A minibinder against a bacterial DUF3768 domain-containing protein

The starting design was a 63-residue minibinder that laid two helices against a bacterial DUF3768 domain-containing protein, covering a helical surface and a neighbouring loop. All structures and binding effects described here were computed, not measured.

Target sequence: MTKRNTKLIAQQNDLFRQNYGDTNAQKETGIQGQYCITPGISEMPILEQFKITMAVRNFNNFNKDNDPYGEHDMGSFKHNAESIFWKIDCYDLNYEYGSEDPSDLSKTRRVLTVMCAHEY

Starting binder: SLSPAEKSRMQNERMYRRAKEDIKALEGYLKQGGITEAERKYAKQLLVQKKAMKKRTAAILAQ

Predicted starting complex, target first:
Amino acid sequence: MTKRNTKLIAQQNDLFRQNYGDTNAQKETGIQGQYCITPGISEMPILEQFKITMAVRNFNNFNKDNDPYGEHDMGSFKHNAESIFWKIDCYDLNYEYGSEDPSDLSKTRRVLTVMCAHEY
Amino acid sequence: SLSPAEKSRMQNERMYRRAKEDIKALEGYLKQGGITEAERKYAKQLLVQKKAMKKRTAAILAQ
């Protein structure tokens, strides 16, 4: 049983988020997964979706209150007075169960989801 | 009431039209001056995705 490597998990989560939508970056880093948006986001005009997902890529407002375990796996921000929520879930290779060790890229697939807060 | 095939065709028609709108908006955005290199790269990635969606839905609708 290996110990959880919180700093590495946070670095991997940051890279996955900062490379939102970039499939070449997944190959280069080995941090693989999927990027999803909910209906509340997908129904917006594409340039609003672009602004929101750029804000997700650039998110850096982690602190003890919103990220107490330091894994950088969720956050929220305001866009045009609406609260936007994002999260990263770490799964096994078949997206069936949680990863045994999120920092082990050979066993892990990530899903980053962006949603309106009222959809959570 | 619509059959499953008719519902599927209507969905693909909506997706095709939406992809065309999105492509136009993204192309207009990319013509602006003053956008950062990161914004340009990401907008181009979205544009590639929307063009693929347009092509896929056009092929389905042509059947």

On the binder's first helix, Asp22, Ala25, Leu26 and Tyr29 covered a hydrophobic patch formed by target Ile46, Leu47 and Phe50, while binder Arg18 hydrogen-bonded to the target backbone. From the second helix, Glu39, Tyr42, Ala43 and Leu46 surrounded target Phe50. Binder Lys50 rested on target Ile46, and binder Lys41 formed a salt bridge with the target's own Asp22.

The first step combined I35K and Y42I in the binder. Ile35, in a loop, had no steady target contact, whereas Tyr42 packed against target Tyr20, Phe50, Thr53, Met54 and Arg57 and hydrogen-bonded to Thr53. The pair gave a predicted gain and became the running best. Lys35 stayed off the target. Ile42 kept target Phe50, Met54 and Arg57 and reached Gly21 and Asp22, while binder Gln45 gained hydrogen bonds to target Thr23. The smaller side chain may have let the helix settle nearer the target loop, though neither edit was tested alone.

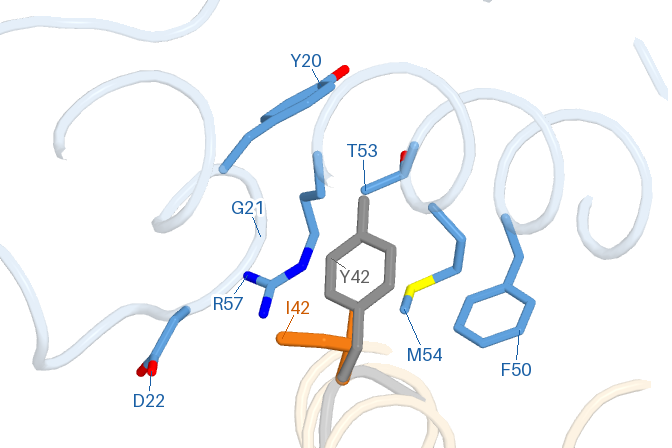
Y42I among target Tyr20, Gly21, Asp22, Phe50, Thr53, Met54 and Arg57, with the old side chain gray, the new one orange and target residues blue. Here and below, any dashes link polar atoms that lie close in one sampled model; a bond that most other predictions lack is treated as absent in the text.

Next came Q45R and K50V, both on the second helix. Binder Gln45 had hydrogen-bonded to target Asp22 and Thr23, and Lys50 had leaned on target Ile46. This variant was predicted to bind worse than the running best and was dropped. Arg45 bonded to the backbone of target Gly21 and lay against Thr23, while Val50 only grazed target Ile46. Thinner cover of that hydrophobic residue or the rearranged loop contacts could have been responsible.

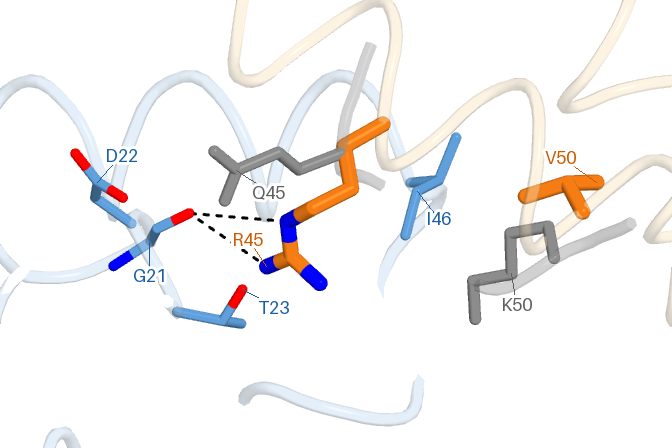
Q45R and K50V with target Gly21, Asp22, Thr23 and Ile46.

Q45S alone then shortened the glutamine that bonded to target Asp22 and Thr23. Predicted affinity was about the same, so Gln45 stayed. Ser45 bonded instead to the backbone of target Gly21, suggesting that the glutamine's particular hydrogen bonds were replaceable.

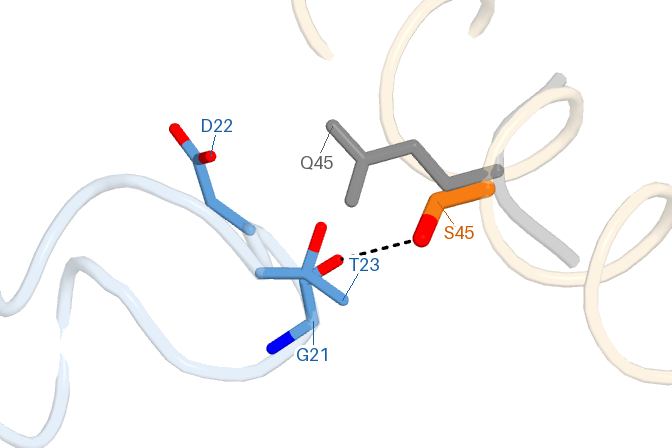
Q45S beside target Gly21, Asp22 and Thr23.

A25S and E39N changed binder Ala25, which sat against target Leu47, and Glu39, which lay on target Phe50. A large predicted loss followed, and neither was kept. Both new residues retained those partners, so the contacts did not explain the result. A hydroxyl beside leucine or the lost negative charge might have been costly.

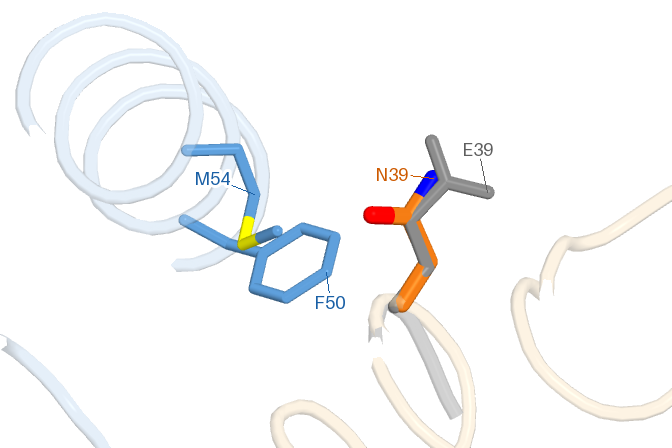
E39N near target Phe50 and Met54.

In the following step, D22V replaced the binder aspartate resting on target Ile46, and Q45N shortened the glutamine bonded to the target loop. Together they were expected to reduce affinity sharply and were set aside. The binder could no longer be placed with confidence, leaving no contacts from which to assign a cause.

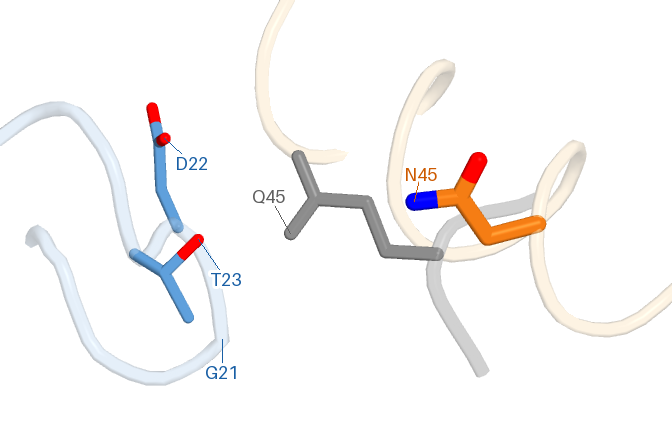
Q45N with target Gly21, Asp22 and Thr23.

D22Q revisited the same contact with target Ile46, alongside L46E at a binder leucine that touched target Phe50. The design was predicted to bind far worse and was discarded. No reliable bound arrangement emerged. Burying a carboxylate against an aromatic ring was a plausible penalty, although losing binder Asp22 was common to this step and the previous one.

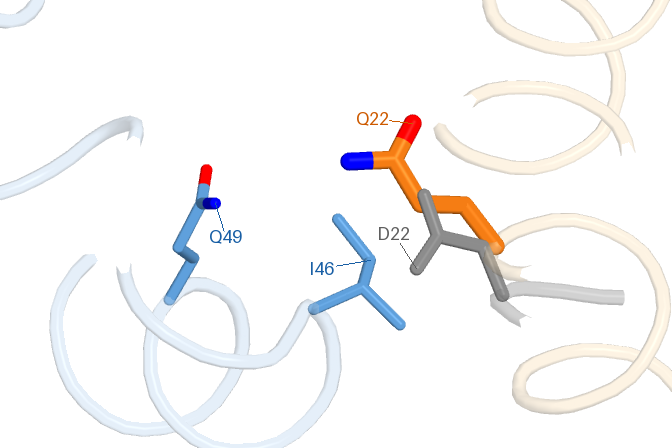
D22Q beside target Ile46 and Gln49.

Y29F removed the hydroxyl from binder Tyr29, which covered target Leu47 and Phe50, while L46D replaced the leucine on Phe50. The predicted loss was large, and the running best stood. Phe29 kept both partners, but Asp46 scarcely reached target Phe50, and binder Ile42 and Gln45 lost contact with target Asp22. The short, charged aspartate seemed the likelier cause, consistent with the earlier glutamate there.

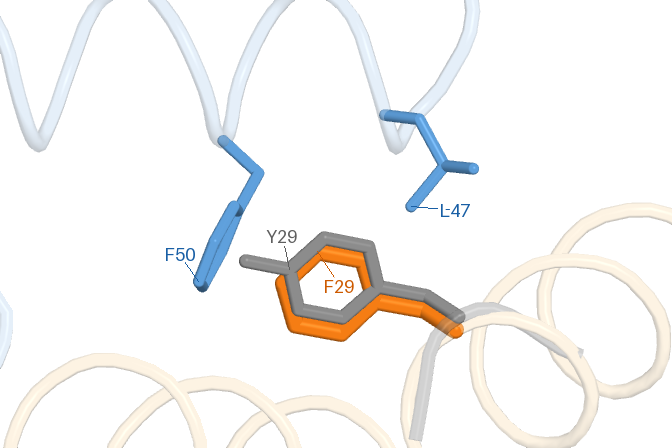
Y29F against target Leu47 and Phe50.

L26Q and A38G altered binder Leu26, which packed against target Ile46, and Ala38, a second-helix residue that brushed target Met54 and Arg57. This pair was expected to reduce affinity greatly and was not kept. The binding position became uncertain. Glutamine may have weakened the hydrophobic face, and glycine may have loosened its helix.

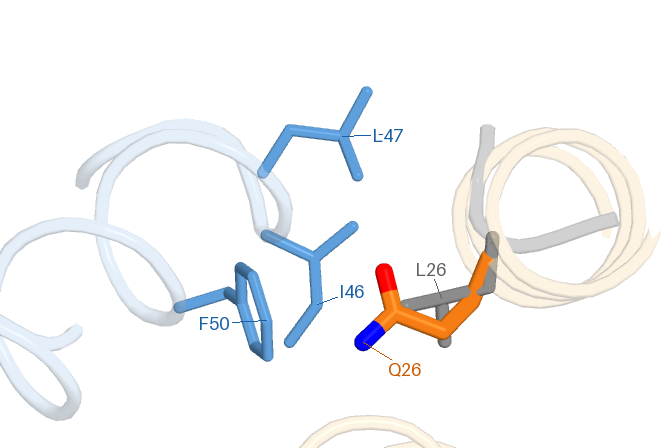
L26Q with target Ile46, Leu47 and Phe50.

L26Q, at the contact with target Ile46, was then paired with R18E, replacing the arginine that bonded to the backbone of target Ser42 and Met44. Again the predicted loss was large, and the edits were dropped. This complex also lacked a dependable structure. Two such results sharing L26Q hinted that binder position 26 needed a nonpolar side chain.

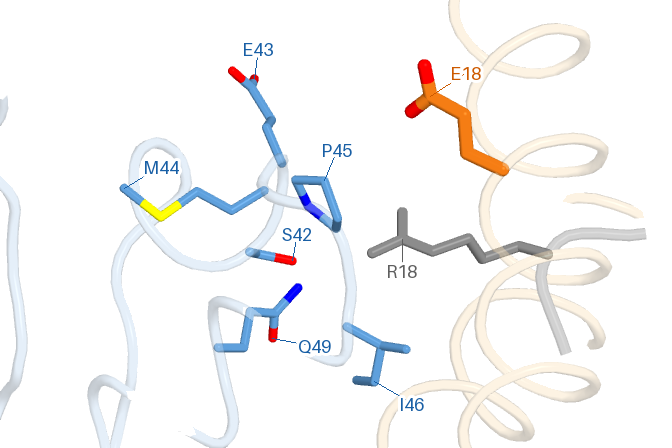
R18E near target Ser42, Glu43, Met44 and Ile46.

A43V enlarged a binder alanine that touched target Phe50. Expected affinity hardly moved, and alanine was retained. Val43 still met Phe50, while binder Gln45 gained packing with target Thr23 and binder Ile42 lost target Met54. There appeared to be room for a larger nonpolar group, but no net reward.

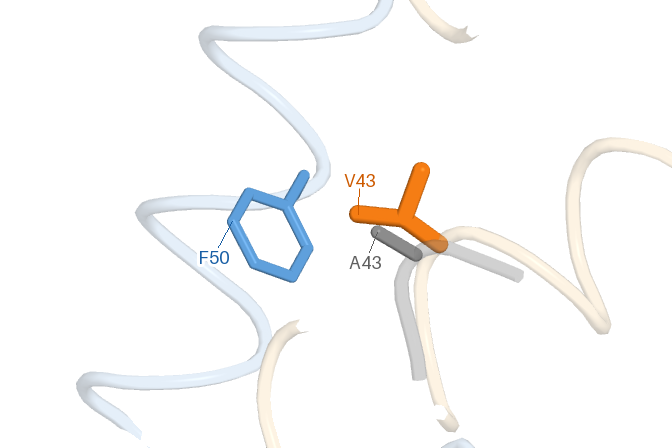
A43V against target Phe50.

Q45I exchanged the glutamine bonded to target Asp22 and Thr23 for a branched hydrocarbon. The edit was expected to enhance affinity and joined the running best. Ile45 packed against target Gly21 and Asp22, and binder Ile42 shifted from those residues to target Thr53. Exposed hydrogen bonds compete with water, so compact nonpolar packing may have been worth more here than the bonds offered by glutamine, serine or arginine.

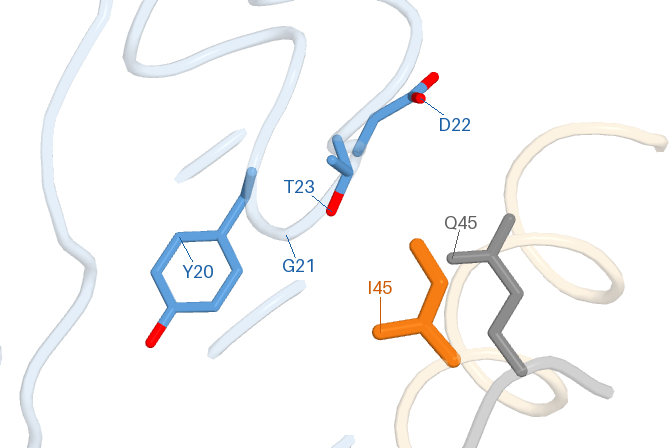
Q45I beside target Tyr20, Gly21, Asp22 and Thr23.

E39K reversed the charge of binder Glu39, which by then lay against target Phe50 and Met54. On its own it caused a large predicted loss, so glutamate stayed. No trustworthy placement of the binder remained. Both lysine and the earlier asparagine removed a negative charge, which may have complemented target Arg57, although Glu39 had shown no salt bridge.

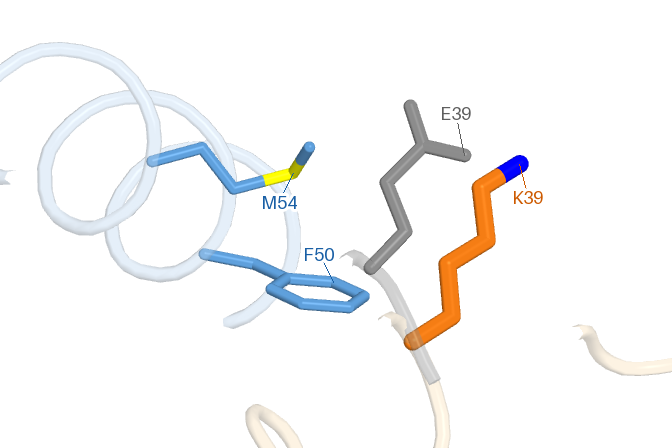
E39K with target Phe50 and Met54.

E37D and A38E changed neighbours on the second helix. Binder Glu37 had no steady partner, and Ala38 only skimmed target Met54 and Arg57. The design was predicted to bind better and became the running best. Asp37 remained clear of the target, but Glu38 packed against Met54 and Arg57 and formed a salt bridge with the arginine. Binder Ile42 returned from target Thr53 to Gly21 and Asp22, and binder Ile45 lost Gly21. The new charge pair was the likeliest source of the gain, though the edits were not separated.

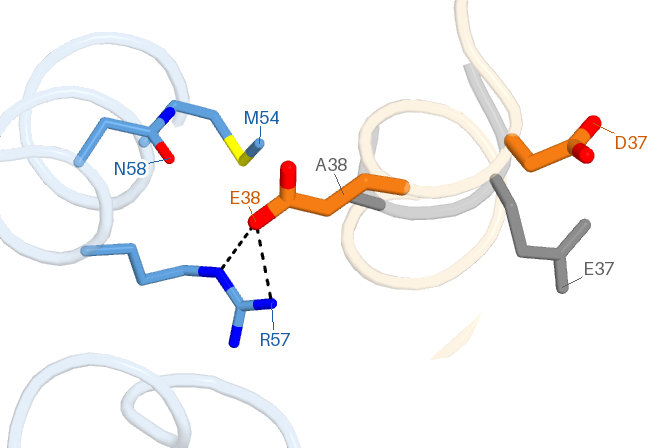
A38E and E37D near target Met54, Arg57 and Asn58.

R18N and E38I replaced the binder arginine bonded to target Ser42 and Met44 and the glutamate paired with target Arg57. They brought a large predicted loss and were rejected. Asn18 made no steady contact, and Ile38 touched Arg57 without a salt bridge. Binder Ile42 and Ile45 also lost packing, so several changes could have contributed.

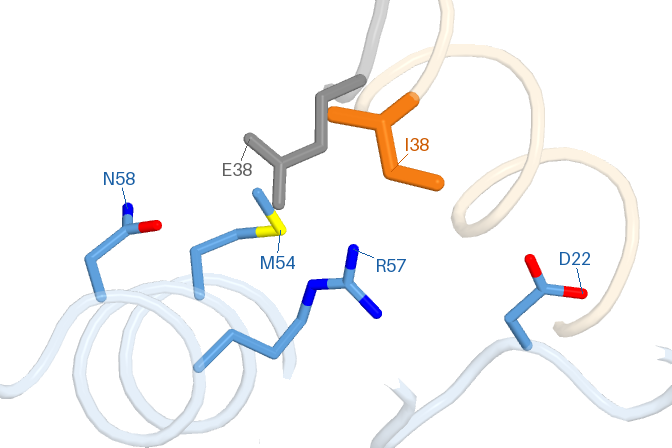
E38I with target Asp22, Met54, Arg57 and Asn58.

E38R changed only the glutamate that met target Met54 and Arg57. It was predicted to bind far worse, and Glu38 remained. Arg38 still packed against both residues but put positive charge close to Arg57. With those contacts preserved, charge appeared to be what mattered at this position.

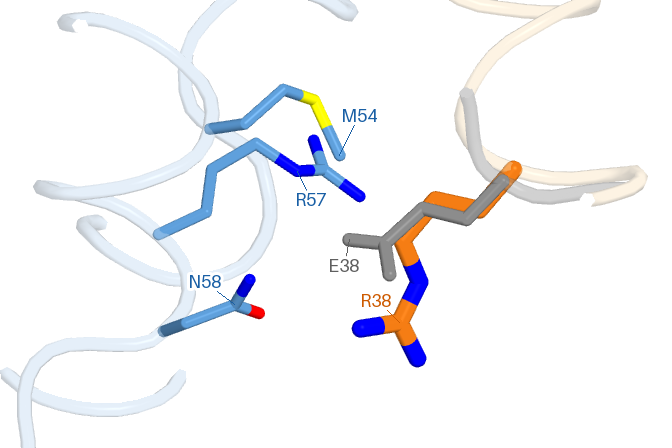
E38R beside target Met54, Arg57 and Asn58.

S1N, at the binder's amino terminus, and V48S, on its second helix, altered residues without steady target contacts. Predicted binding was essentially unchanged, and neither was adopted. Both new residues stayed off the target, probably explaining the indifference, although binder Leu46 picked up a contact with target Ile46.

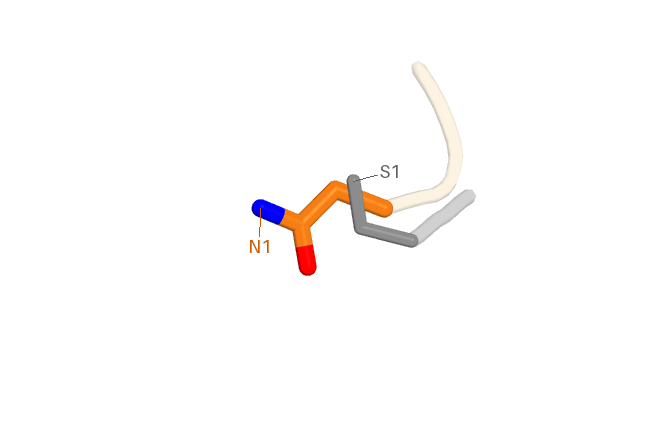
S1N, with no target residue close enough to be drawn.

R18E was then combined with A43I. Binder Arg18 had bonded to the backbone of target Ser42 and Met44, and Ala43 had touched target Phe50. Expected affinity stayed about level, leaving the running best in place. Glu18 had no steady contact, while Ile43 still met Phe50. Unless isoleucine compensated, the arginine's bonds were dispensable, which pointed toward L26Q and E38I in the earlier losses involving binder position 18.

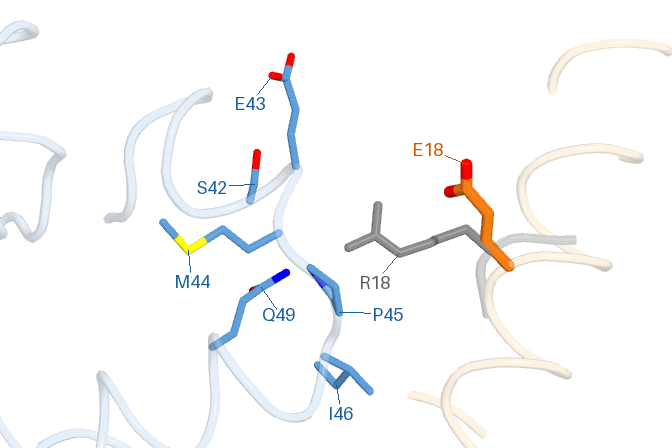
R18E alongside target Ser42, Met44, Pro45 and Gln49.

The best design overall carried I35K, E37D, A38E, Y42I and Q45I. It was predicted to bind far better than the start, with a confidently modelled interface.

Final binder: SLSPAEKSRMQNERMYRRAKEDIKALEGYLKQGGKTDEERKIAKILLVQKKAMKKRTAAILAQ

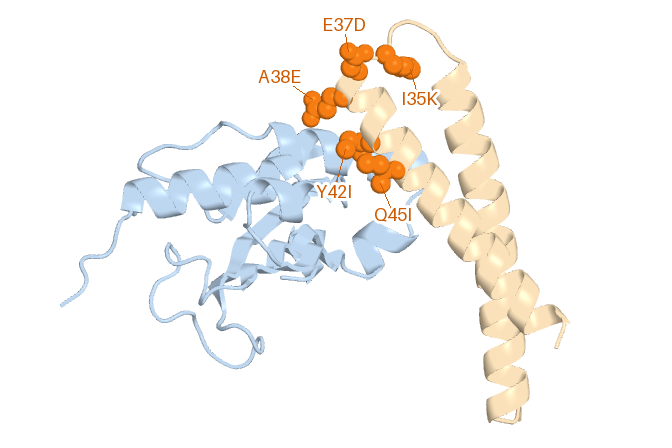
The final complex, with the target pale blue, the binder pale orange and side chains that differ from the start as orange spheres.

The predictions favored a binder that covered target Ile46, Leu47 and Phe50 with largely nonpolar side chains, here Ala25, Leu26, Tyr29 and Leu46. They also favored isoleucine at binder positions 42 and 45 beside the target loop, glutamate at 38 facing target Arg57, and glutamate at 39. Binder position 43 accepted alanine, valine or isoleucine, and positions 1, 18 and 48 seemed permissive. Binder Asp22 was only replaced in pairs with large predicted losses, and the Lys41 salt bridge went untested, so keeping both was the cautious reading. The predictions argued most directly against positive charge at binder positions 38 and 39 and, from paired edits, against polar or acidic replacements for the leucines at 26 and 46.